# Editing a nanobody against region 4 of sigma-70

The surface that the nanobody covered in the modelled complex with sigma-70 region 4 was almost entirely helical, with small contributions from loops. It mixed aromatic and aliphatic side chains with polar and charged ones.

Target sequence: MNQETAERIAKEAALEAVKEFKKSERKEKRVKIFQNTKKLMENYNRICRSVQEGISDLSDMDDSDELEGFTEEDIFINSILKSKLRSVVMIAHIDKCLSLLEEEEYSKNTPEKYLAFKYYYLDGMTYENIAEVYGYVDRTARRWVTELTNILSVYLFGSDAIMLD

Starting nanobody (VHH) sequence: EVQLVESGGGLVQPGGSLTLSCAASGSEFSKYRTAWYRQAPGKKRELVAGILSNGITHYMDSVKGRFTISRDNAKNSVYLQMNSLRAEDTAVYYCAADSGGIRLGKSYWGQGTLVTVSS

A model of the two together, with the target as the first chain:
């Protein structure tokens, strides 16, 4: 193998390594965005109740010691709850995205997917109960909720949620 | 709290027609999405037709062309016009409403109205 061929092979391997690194980095970011979206929706009713009742945010909480053992997602939710303004803005954003999600599923003639998502996150139903309402097995409801959570993550967080290649 | 009351159910022959009505109490009904569900004895509840607050509608395949959902926001009412009824349409029909967005994600259900399609 001559030196010129060896250099070309080495450059191609370096470019492929950079591509693989960036792909792995995007996948990790997407997983984090999905988990944040899931956590946000699990707390949606709590955030709404906080705004509606005028409940104080968590601003009096001692941040240093009381954050021990919290996940990044828990810290994210608490940062929203600490500010009534941030809670109102976040709810308004979620509400618009939920309306888009519902309209999209209705126009696709798959309103069942949106209803499963709503029953799980907003109404607090188990997957077993959701499946009973629609007569599907619970893994179908779980798949639909996961699918729509991914779509919602894109609506909420934009291109960082999209998996490229 | 929203209360929903269905009416218009009854016994009808195959090929006949019925109009179900659902009257809602409470303000801001126009912001609610509403739907009709049905549940036959021994079967799971199924979505028959829905109408969003912006007027977008959905129908289950077996009722398309036969059933029409509509709403009258001035009367806080939702209707299901059922034509060309078949024996398999026999069920208890439930009106449902829910709000999305900033409101708590609470679903409201009526008591149900029985529709029997039999000769």

All structures and binding outcomes here were predictions, with no affinity measurements behind them. Residues were numbered sequentially along each chain rather than by an antibody scheme. Each variant was made from the running best and compared with it, beginning with the starting nanobody, which could not be placed reliably on the target.

## Asp98→Gln

The binder edit Asp98→Gln, in CDR3, was expected to hurt binding and was discarded. It removed a negative charge while keeping a polar side chain. Neither design had a dependable pose, so the loss could not be traced to a contact.

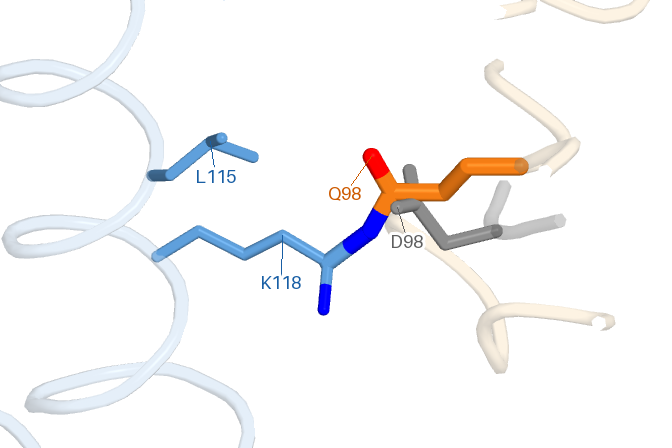
Binder Asp98→Gln is shown with the old side chain in gray, the new one in orange, and target Leu115 and Lys118 in blue. Throughout, dashed lines are the polar contacts of just the one model drawn; only those that persist from model to model count as bonds in the text.

## Leu104→Trp

Leu104→Trp, also in the binder's CDR3, was expected to make little difference, and leucine was retained. Exchanging an aliphatic side chain for a large aromatic one left the binder's placement uncertain.

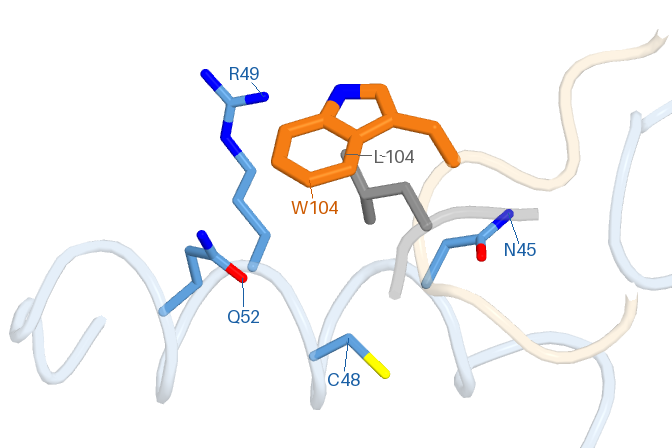
Binder Leu104→Trp is shown with target Asn45, Cys48, Arg49 and Gln52.

## Asp98→Leu

The variant carrying Asp98→Leu in CDR3 was expected to bind less well and was dropped. A hydrophobic replacement thus fared like the polar glutamine. Both removed the carboxylate, which suggested that the charge was useful, although no trustworthy pose was available to show a partner.

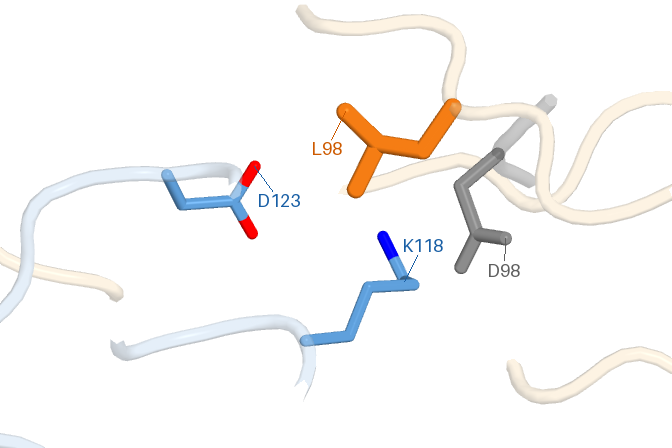
Binder Asp98→Leu is shown with target Lys118 and Asp123.

## Leu52→Lys

In the binder's CDR2, Leu52→Lys was expected to hurt and was not kept. A branched hydrophobic side chain became a longer, positively charged one. The binding geometry was unsettled before and after, leaving the cause open.

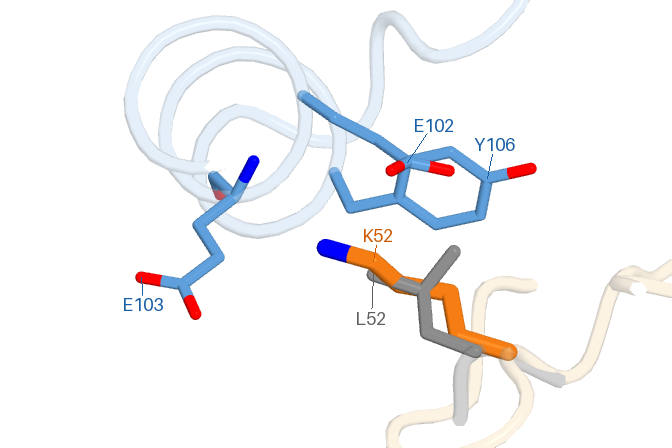
Binder Leu52→Lys is shown with target Glu102, Glu103 and Tyr106.

## Lys106→Tyr

Lys106→Tyr in the binder's CDR3 was expected to weaken binding, so lysine stayed. The edit traded a flexible cation for a neutral aromatic ring, but neither residue had reliable contacts to explain the difference.

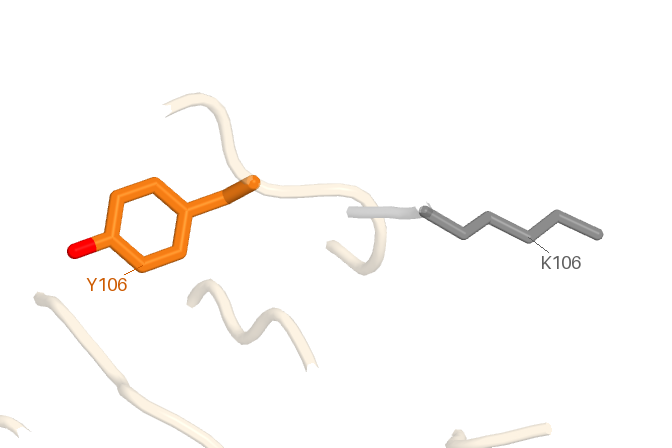
Binder Lys106→Tyr is shown with the old binder laid onto the new pose and no target residue near enough to draw.

## Gly101→Lys

The CDR3 edit Gly101→Lys was expected to hurt and was rejected. Lysine added bulk and charge and would have restricted the backbone more than glycine. Without a credible pose, these effects could not be separated.

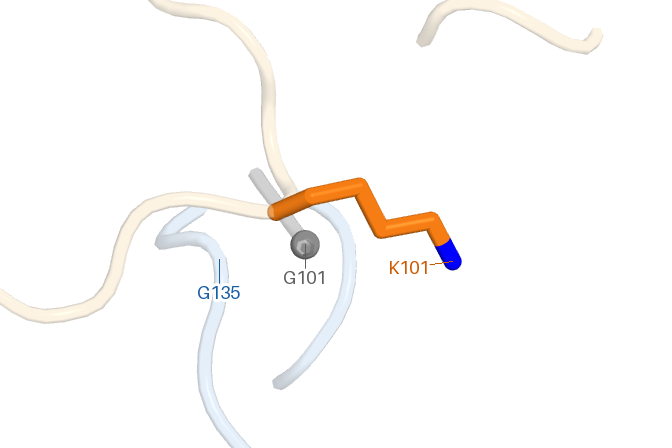
Binder Gly101→Lys is shown with target Gly135, the old binder laid onto the new pose.

## Leu52→Tyr

With Leu52→Tyr in CDR2, binding was expected to suffer, and leucine was again retained. Tyrosine and lysine both reach farther than leucine and end in polar groups, so the position may have preferred a compact hydrophobic residue. No dependable contacts were available to test this inference.

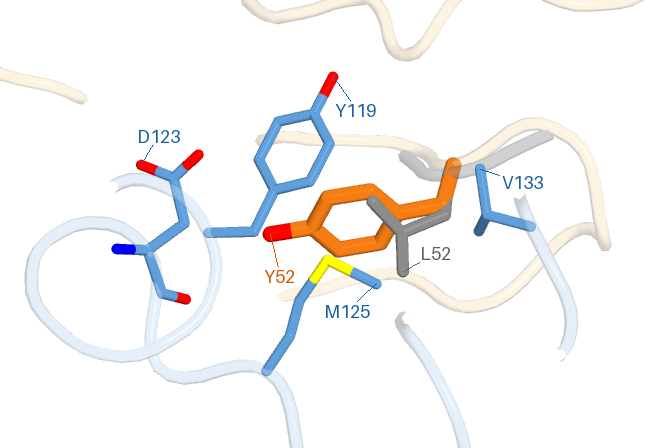
Binder Leu52→Tyr is shown with target Tyr119, Asp123, Met125 and Val133, the old binder laid onto the new pose.

## Gly105→Lys

Gly105→Lys in the binder's CDR3 was expected to hurt and was set aside. As at position 101, a long cationic side chain replaced a flexible glycine. The binder's position remained too uncertain for a structural explanation.

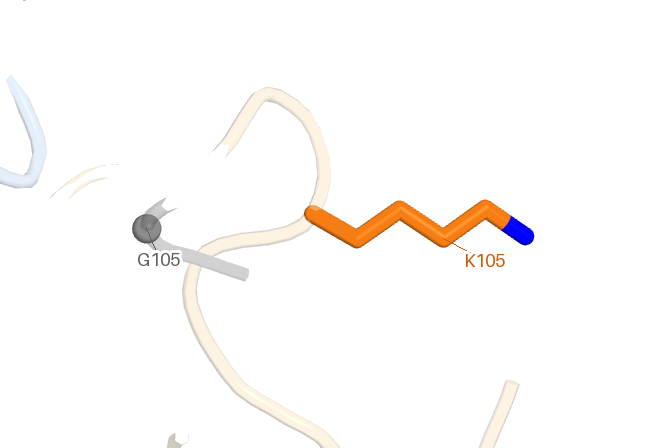
Binder Gly105→Lys is shown with the old binder laid onto the new pose and no target residue within drawing range.

## Tyr59→Ser

The CDR2 edit Tyr59→Ser was expected neither to help nor to hurt appreciably. It removed an aromatic ring while preserving a hydroxyl group, and the pose stayed unresolved. The starting nanobody remained the running best.

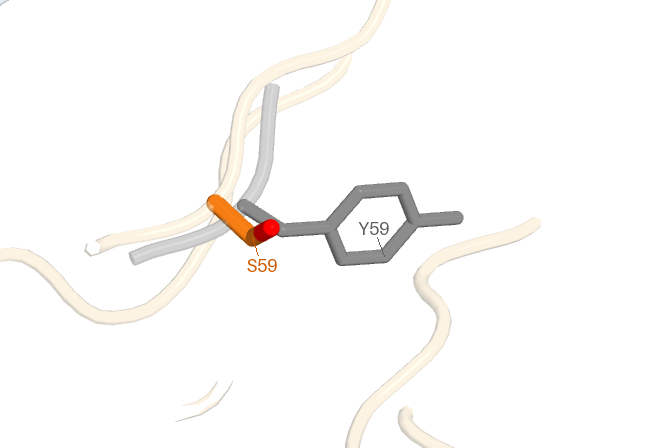
Binder Tyr59→Ser is shown with no target residue close enough to draw.

## Gly100→Trp

Gly100→Trp in the binder's CDR3 was expected to help greatly, and this variant became the running best. Whereas the glycine design had no reliable placement, the tryptophan nestled among target Met41, Tyr44, Leu98, Phe117, Lys118, Tyr121 and Leu122 and formed a hydrogen bond with target Tyr114.

These residues made a largely hydrophobic pocket, to which even lysine could contribute its aliphatic stem. An indole suits such a site because it offers a broad nonpolar face together with an NH donor. Trp100 therefore probably acted as an anchor that settled the binder in one orientation.

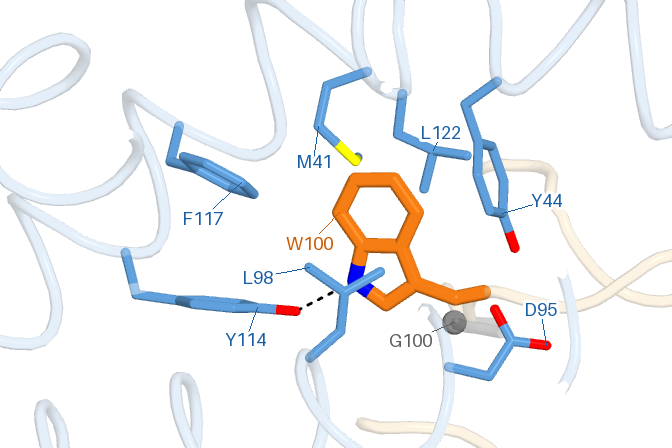
Binder Gly100→Trp is shown with target Met41, Tyr44, Asp95, Leu98, Tyr114, Phe117 and Leu122.

## Gly105→Arg

Made on the Trp100 design, the CDR3 edit Gly105→Arg was expected to hurt severely and was discarded. Glycine had only grazed target Asn45 and Leu122, yet with arginine the binder could no longer be placed confidently. Together with the lysine result, this suggested that the loop needed glycine's small size or flexibility, or tolerated positive charge poorly at this position.

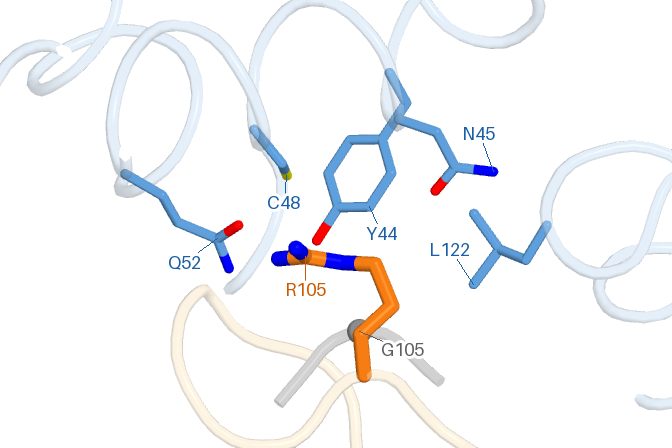
Binder Gly105→Arg is shown with target Tyr44, Asn45, Cys48, Gln52 and Leu122.

## Leu52→Arg

A large loss of binding was expected from Leu52→Arg in CDR2, which was not carried forward. Leucine had rested against target Glu102, Glu103 and Tyr106, whereas the arginine variant lacked a dependable pose.

The neighboring glutamates might have seemed to invite a cation, but arginine, lysine and neutral tyrosine all fared worse than leucine. The likelier requirement was a compact nonpolar fit against the target's aromatic ring and glutamate methylenes.

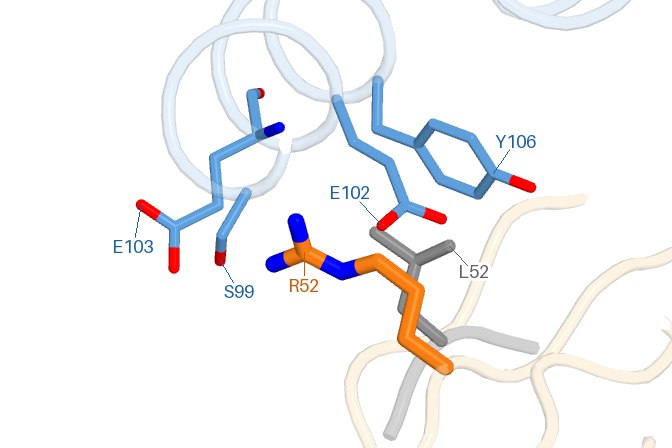
Binder Leu52→Arg is shown with target Ser99, Glu102, Glu103 and Tyr106.

## Leu104→Gln

Leu104→Gln in CDR3 was expected to leave binding about the same, and the running best did not change. Neither side chain made persistent contact with the target. This plausibly explained why the position accepted both a polar amide and, earlier, a bulky tryptophan.

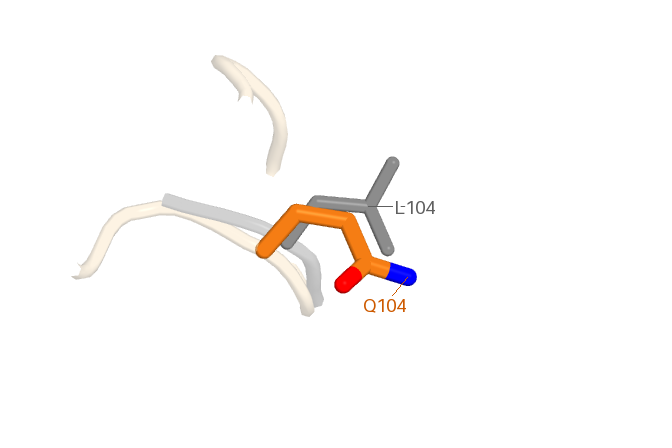
Binder Leu104→Gln is shown with no target residue near enough to include.

## His58→Gln

The CDR2 edit His58→Gln was expected to hurt substantially, so histidine was kept. It had lain against target Tyr106 and Pro111 and hydrogen-bonded to Asn109 in a target loop. With glutamine, the pose became uncertain. An amide can also form hydrogen bonds, so the loss pointed to the shape and packing of the imidazole ring as the probable missing features.

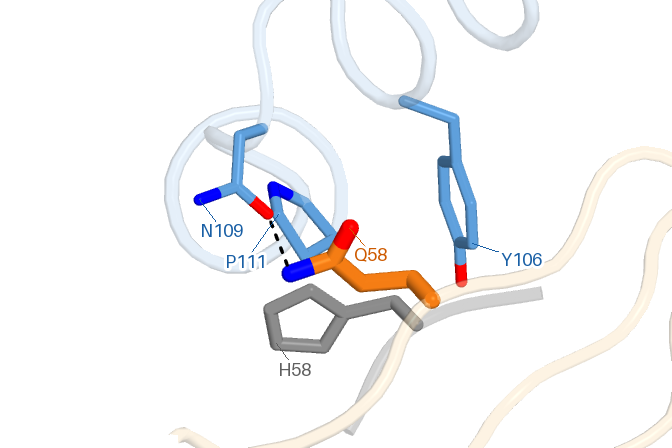
Binder His58→Gln is shown with target Tyr106, Asn109 and Pro111.

## Trp100→Val

Trp100→Val in CDR3 was expected to hurt greatly and was rejected. Of the tryptophan's partners, valine touched only target Leu98, and the hydrogen bond to target Tyr114 disappeared. In the framework, binder Lys44 gained a hydrogen bond to the backbone of target Ala131, while binder Arg45 lost its packing against target Val133. Hydrophobicity alone was apparently insufficient, since valine was too short to span the pocket.

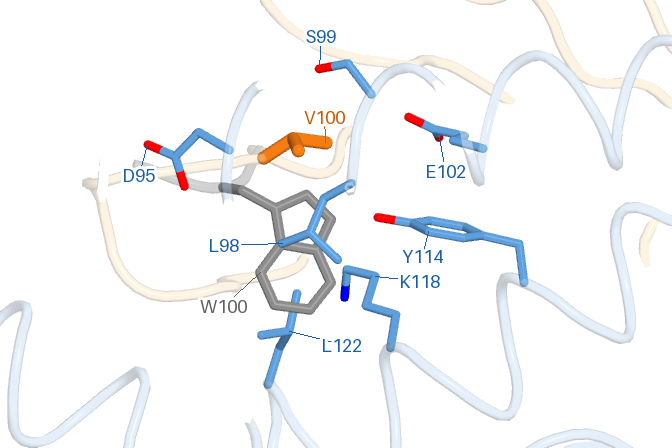
Binder Trp100→Val is shown with target Asp95, Leu98, Ser99, Glu102, Tyr114, Lys118 and Leu122.

## Arg33→Ser

In the binder's CDR1, Arg33→Ser was expected to help, and the variant became the running best. Arginine had formed a salt bridge with target Glu102 and a hydrogen bond with target Tyr106, but had also sat close to the positive charge of target Lys118. Serine hydrogen-bonded to Glu102 without that repulsion.

Elsewhere, binder Ile56 lost contact with target Tyr106, and binder Asp98 came near the similarly charged target Glu102. Relief of the repulsion with Lys118 may have outweighed these costs and the lost salt bridge, although the contacts alone did not establish this.

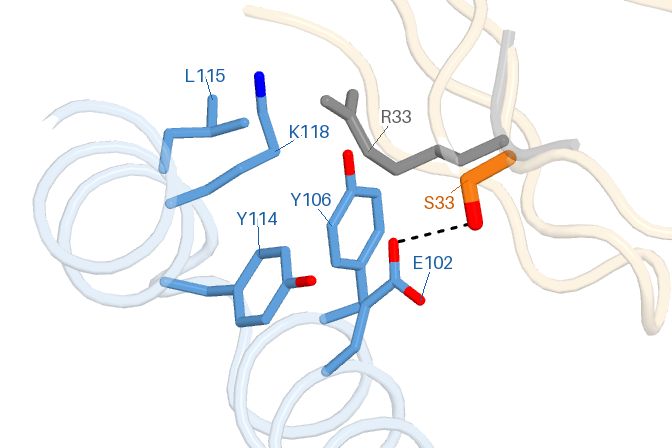
Binder Arg33→Ser is shown with target Glu102, Tyr106, Tyr114, Leu115 and Lys118.

## Gly100→Trp with Arg33→Ser

The best design overall carried Gly100→Trp and Arg33→Ser. It was expected to bind far better than the starting nanobody, and its interface was predicted with confidence.

Final sequence: EVQLVESGGGLVQPGGSLTLSCAASGSEFSKYSTAWYRQAPGKKRELVAGILSNGITHYMDSVKGRFTISRDNAKNSVYLQMNSLRAEDTAVYYCAADSWGIRLGKSYWGQGTLVTVSS

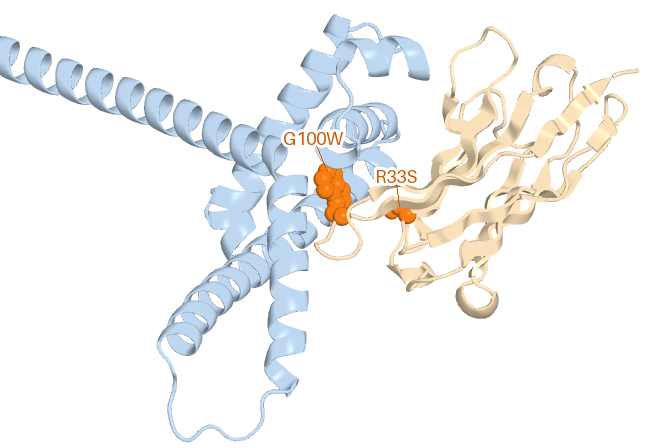
The whole final complex is shown with the target in pale blue, the binder in pale orange, and the side chains from Gly100→Trp and Arg33→Ser as orange spheres.

## What the predictions favored on this target

Above all, the predictions favored a large aromatic side chain at binder position 100, where tryptophan filled the hydrophobic pocket and bonded to target Tyr114. Around target Glu102 and Tyr106, they favored a small neutral hydrogen-bonding residue at binder position 33, a compact hydrophobic leucine at 52 and the histidine ring at 58. Binder Asp98 was best left acidic, consistent with its salt bridge to target Lys118 in the final model.

Several untested positions extended the modelled interface. Binder Ile102 met target Val51, Gln52, Val88 and Ile91, and binder Ser107 hydrogen-bonded to target Lys118 and Asp123. The binder's framework residues Tyr37, Lys44 and Arg45 gathered around target Tyr134.

The predictions argued against shrinking Trp100, neutralizing Asp98, placing longer polar residues at 52, or exchanging binder His58 for glutamine or Lys106 for tyrosine. They also disfavored long cationic side chains in place of binder Gly105 or Gly101, the latter of which bonded through its backbone to target Tyr44 and Asp95. Binder positions 59 and 104 tolerated the edits tried but offered no expected gain.